User: The target is tRNA 5-hydroxyuridine methyltransferase from Bacillota.

Target sequence: MELINKRYIPEYLRSLIVEKDDEMAEFRLQCEEKKIPIVHKEVGQLIKLLITMTNTKRILELGTAVGYSSIMMSKIIDSEDGLITTVERRQLFIDQAKSNIDKYNPPTPIEIREGDALEVLDSIEGEYDMIFLDAAKSKYMDFFPRCMKLLKPGGLIVSDNVLYKGMIATDDLVVRRQKTIVRKMRQYLKFISEHEALETSILPMGDGVSISYKK

Starting binder: GKSIEEEYEELKRDLVYAMMKAQSIMDDDDKDLEKFVKQFVKKLGEGDLKEVEKLIEKFFKKKLEPDDEDLKEVKKRFEETLKQAKRVQKMLQ

Backbone model:
Amino acid sequence: MELINKRYIPEYLRSLIVEKDDEMAEFRLQCEEKKIPIVHKEVGQLIKLLITMTNTKRILELGTAVGYSSIMMSKIIDSEDGLITTVERRQLFIDQAKSNIDKYNPPTPIEIREGDALEVLDSIEGEYDMIFLDAAKSKYMDFFPRCMKLLKPGGLIVSDNVLYKGMIATDDLVVRRQKTIVRKMRQYLKFISEHEALETSILPMGDGVSISYKK
Amino acid sequence: GKSIEEEYEELKRDLVYAMMKAQSIMDDDDKDLEKFVKQFVKKLGEGDLKEVEKLIEKFFKKKLEPDDEDLKEVKKRFEETLKQAKRVQKMLQ
């Protein structure tokens, strides 16, 4: 679905992306054919570039879902001590993610932490090179202080779907049921843009992506 | 032909997909959608497909506005899951 750009622009960008891993390409296509909400192809490519550029080893992901993003990132990390910690609370999603991890056998360990994201974040120790927010758009502000604690200086927070079909950018598009999500996301984007400890860019790619560098 | 096992795997997949779509549009204040999803899963597991159908009709009649395309898609996904569940139930009879 074309969300915030004229259709031919993301179509062209996606056509330029060479997927070298046939199994992951098939996994993505199966999800897209069923309209499963996974990371957009061009956003996935950006995440791969960020991991490679920064030599990311340890990733914290909020929102495992069926495991697509976790498995994708696991195949890009080039480190013997790499780790992906991913958080999911729904058992049906966890079961599916475990099945997919077994099927695709990704090289970097993926550790699923089961439970409510805020509770899990309060229990996690250690430090991460990158944090990927891919869940519960209305809660990004709540996640943030916990994420900053877990993120190394020089690390990245990548937040997906931050423009939400363009509703964030204009009241003309806001659907009544979505008013709370829109308000909370606007708060989050303003907050990370003004935050003195961060250098932030918000990209109109996919459904909007924010990248925040921790100084 | 699909086997009963294939139909059951499709049912499980359809349920996960419907739940993922619902979750993608849920916010903190959307307790009714969360409750609907919980009740749907429970009644589906009990095999009471008439009650599942009533649950869909009741919830979306009350909640679905004409311009809410996301919630319309959620309704479609749960209806497709119910349709698959009916096929599985028929094959077991």
């Amino acid at each position: 679905m074309e969300l915030i750009n004229k259709r031919y622009i993301p179509e062209y960008l996606r056509s330029l992306i060479v997927e070298k891993d046939d199994e992951m390409a098939e996994f993505r296509l199966q999800c897209e054919e069923k309209k499963i909400p996974i990371v957009h192809k061009e956003v996935g490519q950006l995440i791969k570039l960020l991991i490679t550029m920064t030599n990311t080893k340890r990733i914290l992901e909020l929102g495992t879902a069926v495991g697509y993003s976790s498995i994708m990132m696991s195949k890009i990390i080039d480190s013997e001590d790499g780790l992906i910690t991913t958080v999911e609370r729904r058992q049906l999603f966890i079961d599916q993610a475990k099945s997919n991890i077994d099927k695709y056998n990704p090289p970097t360990p993926i550790e699923i932490r089961e439970g409510d994201a805020l509770e899990v974040l309060d229990s996690i120790e250690g430090e991460y090179d990158m944090i990927f927010l891919d869940a519960a758009k209305s809660k990004y502000m709540d996640f943030f202080p916990r994420c900053m604690k877990l993120l190394k200086p020089g690390g990245l927070i990548v937040s997906d779907n931050v423009l939400y079909k363009g509703m964030i950018a204009t009241d003309d598009l806001v659907v009544r049921r979505q008013k709370t999500i829109v308000r909370k996301m606007r708060q989050y984007l303003k907050f990370i843009s003004e935050h003195e400890a961060l250098e932030t860019s918000i990209l109109p790619m996919g459904d909007g992506v924010s990248i925040s560098y921790k100084k | 032909g699909k086997s009963i096992e294939e139909e059951y795997e499709e049912l499980k997949r359809d349920l996960v997909y419907a739940m993922m779509k619902a979750q993608s549009i849920m916010d903190d204040d959307d307790k009714d959608l969360e409750k609907f999803v919980k009740q749907f899963v429970k009644k589906l597991g009990e095999g009471d497909l008439k009650e599942v159908e009533k649950l869909i009709e009741k919830f979306f009649k009350k909640k679905l506005e004409p311009d809410d395309e996301d919630l319309k898609e959620v309704k479609k996904r749960f209806e497709e899951t119910l349709k698959q569940a009916k096929r599985v139930q028929k094959m077991l009879q």

All structures and binding outcomes here are computed, not measured. What does changing L to A at position 15 of the binder do?

Expert: Predicted binding is essentially unchanged, so the starting design remains the baseline. In helix 1, L15 rests against target L92, while alanine makes no lasting contact. That contact appears dispensable.

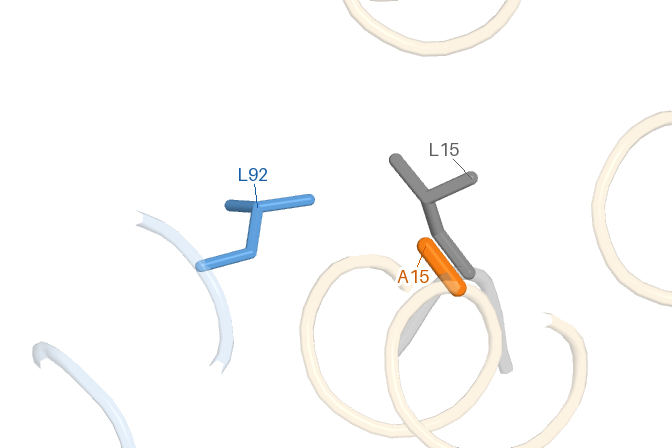
L to A at position 15 beside target L92, with the old side chain gray, the new one orange and target residues blue. Dashes in these pictures mark polar contacts in a single prediction; the discussion ignores those that don't recur across predictions.

User: What about M to E at position 20 with D to T at position 68?

Expert: Computed binding goes down sharply, and the mutant cannot be placed reliably on the target. In the baseline, M20 of helix 1 nestles among target I36, P37, A65, V66 and F93, while loop residue D68 touches target V175 and forms a salt bridge with R177. Putting a charge in a hydrophobic patch and removing an ion pair could both be costly.

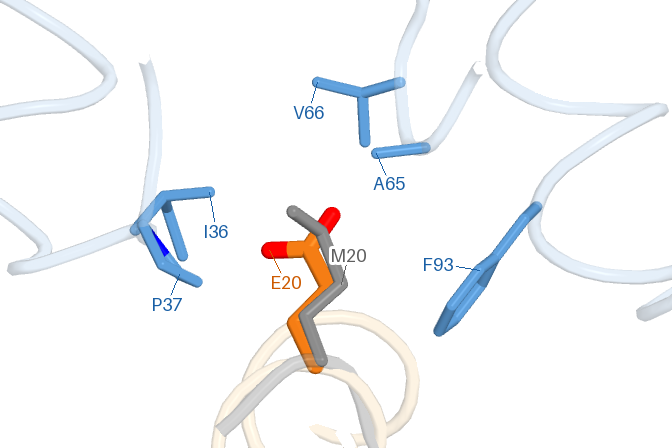
M to E at position 20, overlaid on the baseline pose, with target I36, P37, A65, V66 and F93.

User: And S to D at position 24?

Expert: Predicted binding stays about level, and the change is not kept. This helix 1 residue retains its contact with target P37 and its backbone hydrogen bond to K137, and adds a salt bridge to K137. The new attraction may only repay the cost of stripping water from the charges.

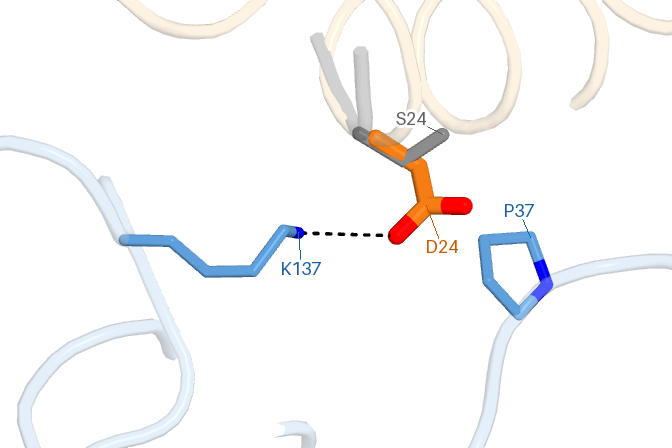
S to D at position 24, with target P37 and K137.

User: How does V to F at position 16 fare with Y to Q at position 17?

Expert: Predicted binding is reduced. In helix 1, V16 lies against target L92 and F93, whereas F16 meets L92 and Q96, and the binder shifts. Y17 leans on target K34 and I36, but glutamine only grazes K34. Either the added bulk or the lost aromatic ring could be responsible.

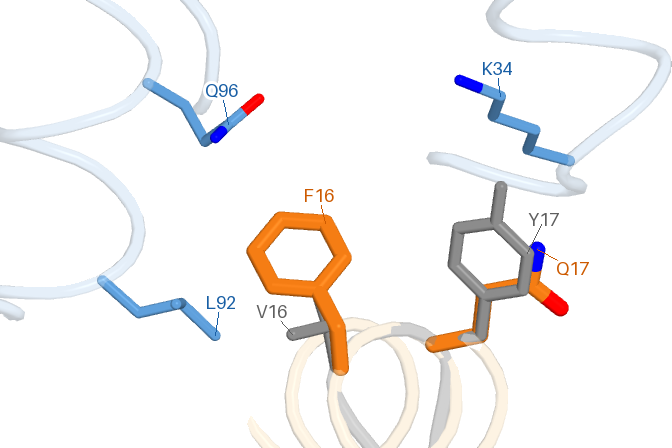
V to F at position 16 and Y to Q at position 17, with the old binder overlaid on the new pose, near target K34, L92 and Q96.

User: What happens with E to F at position 73?

Expert: Computed binding hardly moves, so the baseline stands. In helix 4, E73 only brushes target K35, and phenylalanine packs against it. Binder S24 and D29 lose hydrogen bonds elsewhere, which may offset the added packing.

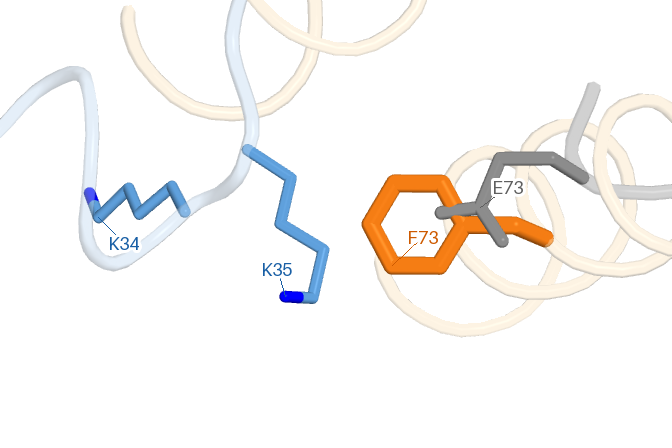
E to F at position 73, with target K34 and K35.

User: What about M to F at position 20 plus D to V at position 68?

Expert: Predicted binding is greatly reduced, with no dependable bound arrangement. Phenylalanine is hydrophobic, but its rigid ring may not fit where flexible methionine settles between target I36, V66 and F93. Valine also cannot replace the salt bridge to target R177, so the blame cannot be assigned to one change.

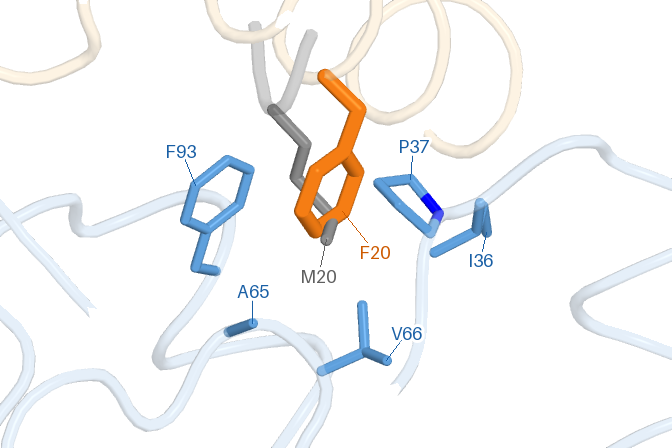
M to F at position 20, with target I36, P37, A65, V66 and F93.

User: And Y to F at position 17 with E to R at position 80?

Expert: Computed binding goes down. F17 keeps tyrosine's contacts with target K34 and I36, and position 80 in helix 4 has no stable contact in either form. Binder V16 and M19 lose their packing against target F93, but the contacts at the changed positions do not explain the decline.

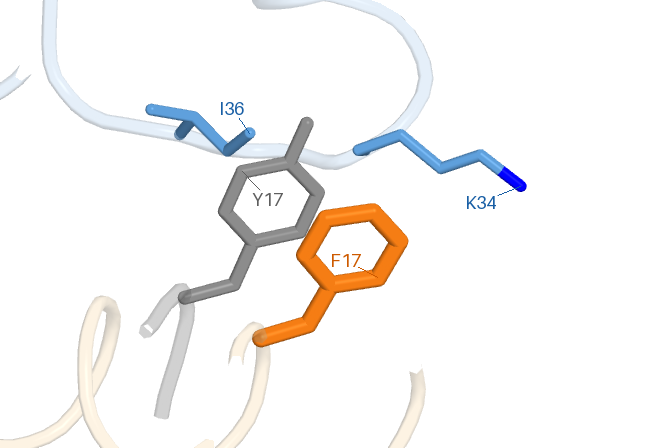
Y to F at position 17, with target K34 and I36.

User: What does Y to Q at position 17 do alongside D to Y at position 68?

Expert: Computed binding goes down steeply, and the mutant's placement is uncertain. It gives up both the ring that lies against target K34 and I36 and the acid that pairs with target R177. Losing two separate footholds at once may be more than the interface tolerates.

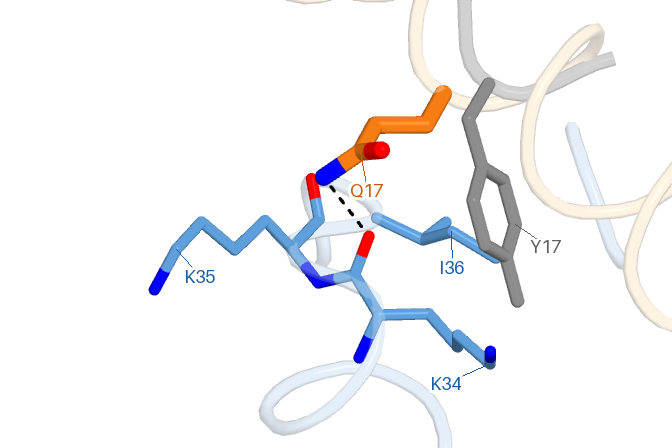
Y to Q at position 17, with target K34, K35 and I36.

User: How about D to Y at position 30?

Expert: Predicted binding is reduced. Loop residue D30 skims target R177, while tyrosine skims K139 instead. Binder S24 loses its backbone hydrogen bond to target K137, and I25 its packing against target R177, so the large ring may disturb how this region sits.

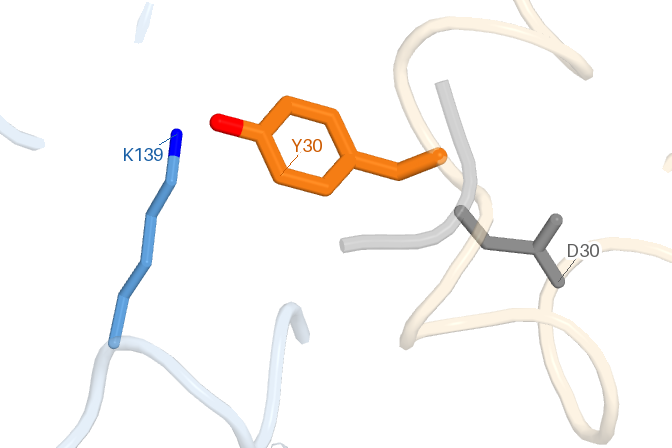
D to Y at position 30, with the old binder overlaid on the new pose, near target K139.

User: What about R to Q at position 13 with D to E at position 30?

Expert: Predicted binding is improved, and this mutant becomes the baseline. In helix 1, R13 sits near target K34, another positive charge, whereas neutral glutamine lightly touches target Q96. The longer acid at position 30 forms a salt bridge with target R89. Relieved repulsion, added attraction or both could account for the gain.

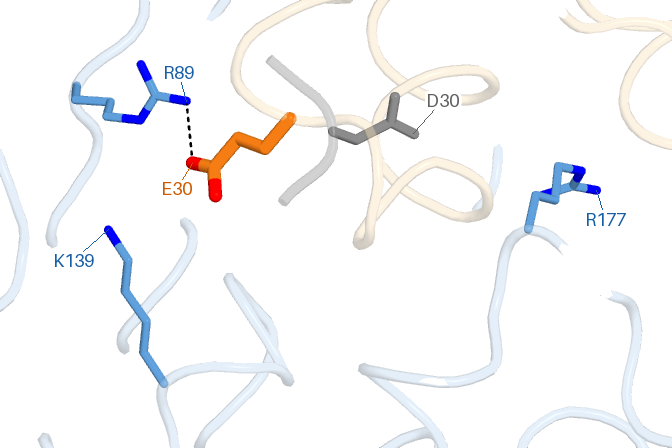
D to E at position 30, with target R89, K139 and R177.

User: And A to L at position 22 with I to E at position 25?

Expert: Computed binding goes up, and both helix 1 changes join the baseline. I25 packs against target R177, while glutamate forms salt bridges with K165 and R177 and keeps a backbone hydrogen bond to R177. An acid plausibly suits this basic patch. Position 22 makes no lasting contact either way, though leucine could help indirectly.

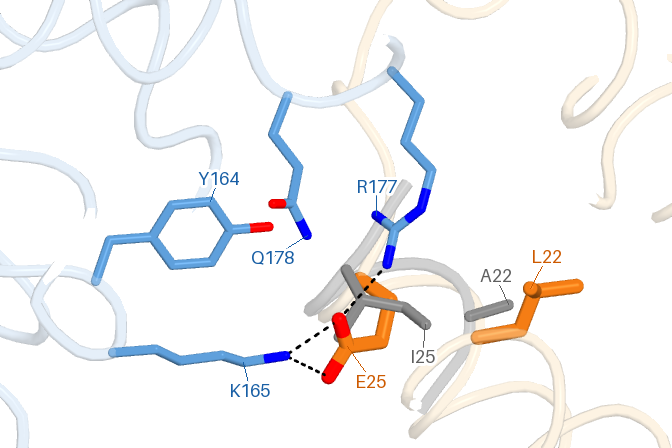
I to E at position 25 and A to L at position 22, with target Y164, K165, R177 and Q178.

User: What does T to I at position 81 do?

Expert: It reduces predicted binding, so T81 stays. Neither side chain at this helix 4 position holds a contact with the target. The salt bridge from binder D14 to target K34 disappears as other packing returns, which suggests an indirect effect without establishing a cause.

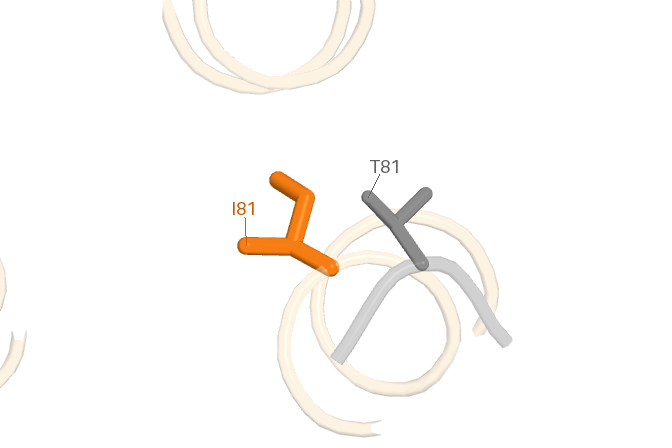
T to I at position 81, with the old binder overlaid on the new pose and no target residue near enough to draw.

User: How does V to D at position 37 fare with D to Q at position 70?

Expert: Computed binding goes down. V37 in helix 2 rests on target R90, while aspartate only grazes L92. In helix 4, Q70 still touches target K165 but lacks the salt bridge that D70 makes. Either the lost packing or the lost charge pairing could matter.

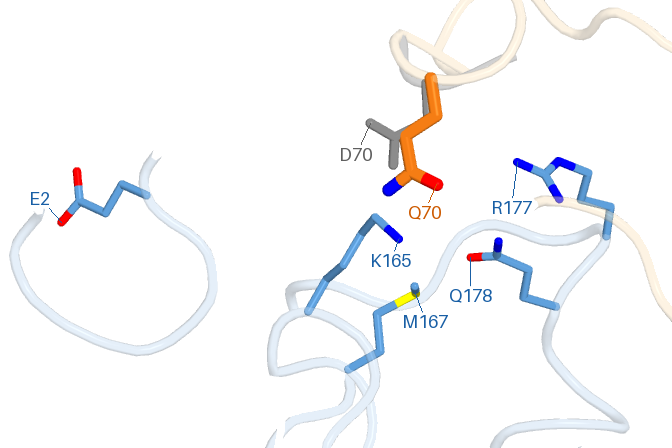
D to Q at position 70, with target E2, K165, M167, R177 and Q178.

User: What about E to D at position 30?

Expert: Predicted binding is improved, making this mutant the baseline and restoring the starting residue. By this point E30 no longer has a stable target contact, and D30 has none either, so the contacts do not explain the gain. The longer acid is evidently unnecessary in this background.

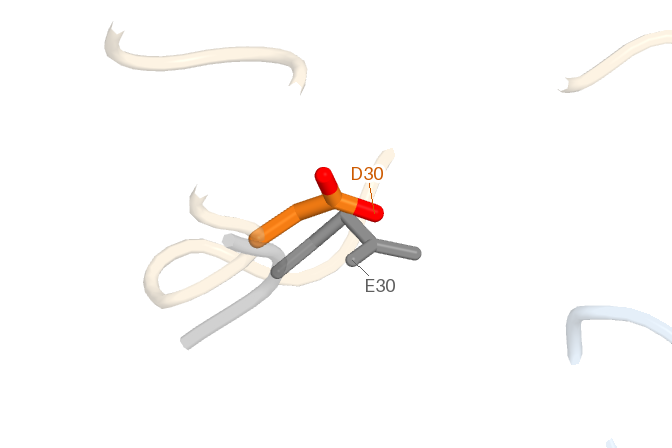
E to D at position 30, with no target residue near enough to draw.

User: And Q to E at position 23 with D to E at position 68?

Expert: Predicted binding is reduced, and neither change is kept. In helix 1, E23 preserves glutamine's packing against target R90 and F93 and adds a salt bridge to R90. E68 still touches target V175 and pairs with R177. However, binder M19 and M20 both lose contact with target L92, which may outweigh the extra ion pair.

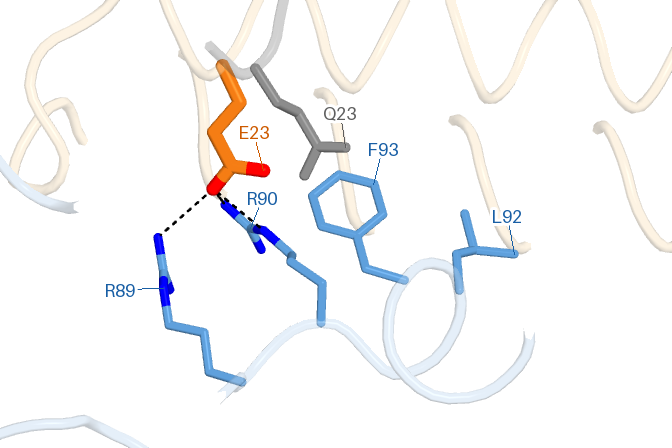
Q to E at position 23, with target R89, R90, L92 and F93.

User: Which design comes out best overall, and what does this target want from a binder?

Expert: The best design carries R to Q at position 13, A to L at position 22 and I to E at position 25. Its predicted binding is greatly improved over the start, and its interface is modelled with confidence.

Final binder: GKSIEEEYEELKQDLVYAMMKLQSEMDDDDKDLEKFVKQFVKKLGEGDLKEVEKLIEKFFKKKLEPDDEDLKEVKKRFEETLKQAKRVQKMLQ

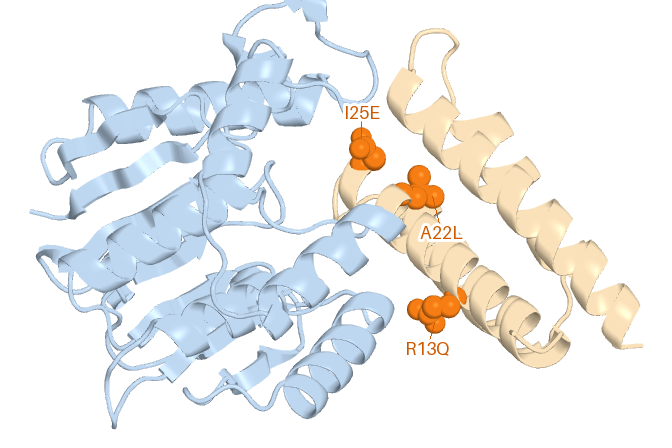
The whole final complex, with the target pale blue, the binder pale orange and side chains that differ from the start as orange spheres.

The predictions favor a hydrophobic face on binder helix 1. V16 and M19 cover target L92, Y17 lies against target K34 and I36, and flexible M20 reaches target V66, L92, F93 and Q96. Neutral glutamines flank this face, with Q13 hydrogen bonding to target Q96 and Q23 resting on target R90 and F93.

Around it, they favor acids facing the target's basic residues. Binder D14 pairs with target K34, E25 and D70 with target K165, D28 with target K139, E34 with target R89, and D68 with target R177. Extra salt bridges are no guarantee, as the mutants with acids at binder positions 23 and 24 show.

They weigh against tyrosine at binder position 30, where aspartate is preferred in the final background, and against isoleucine at position 81. More tentatively, since the evidence comes from paired changes, they favor avoiding a positive charge at position 13, extra bulk at position 16, and replacement of Y17, M20, V37, D68 or D70.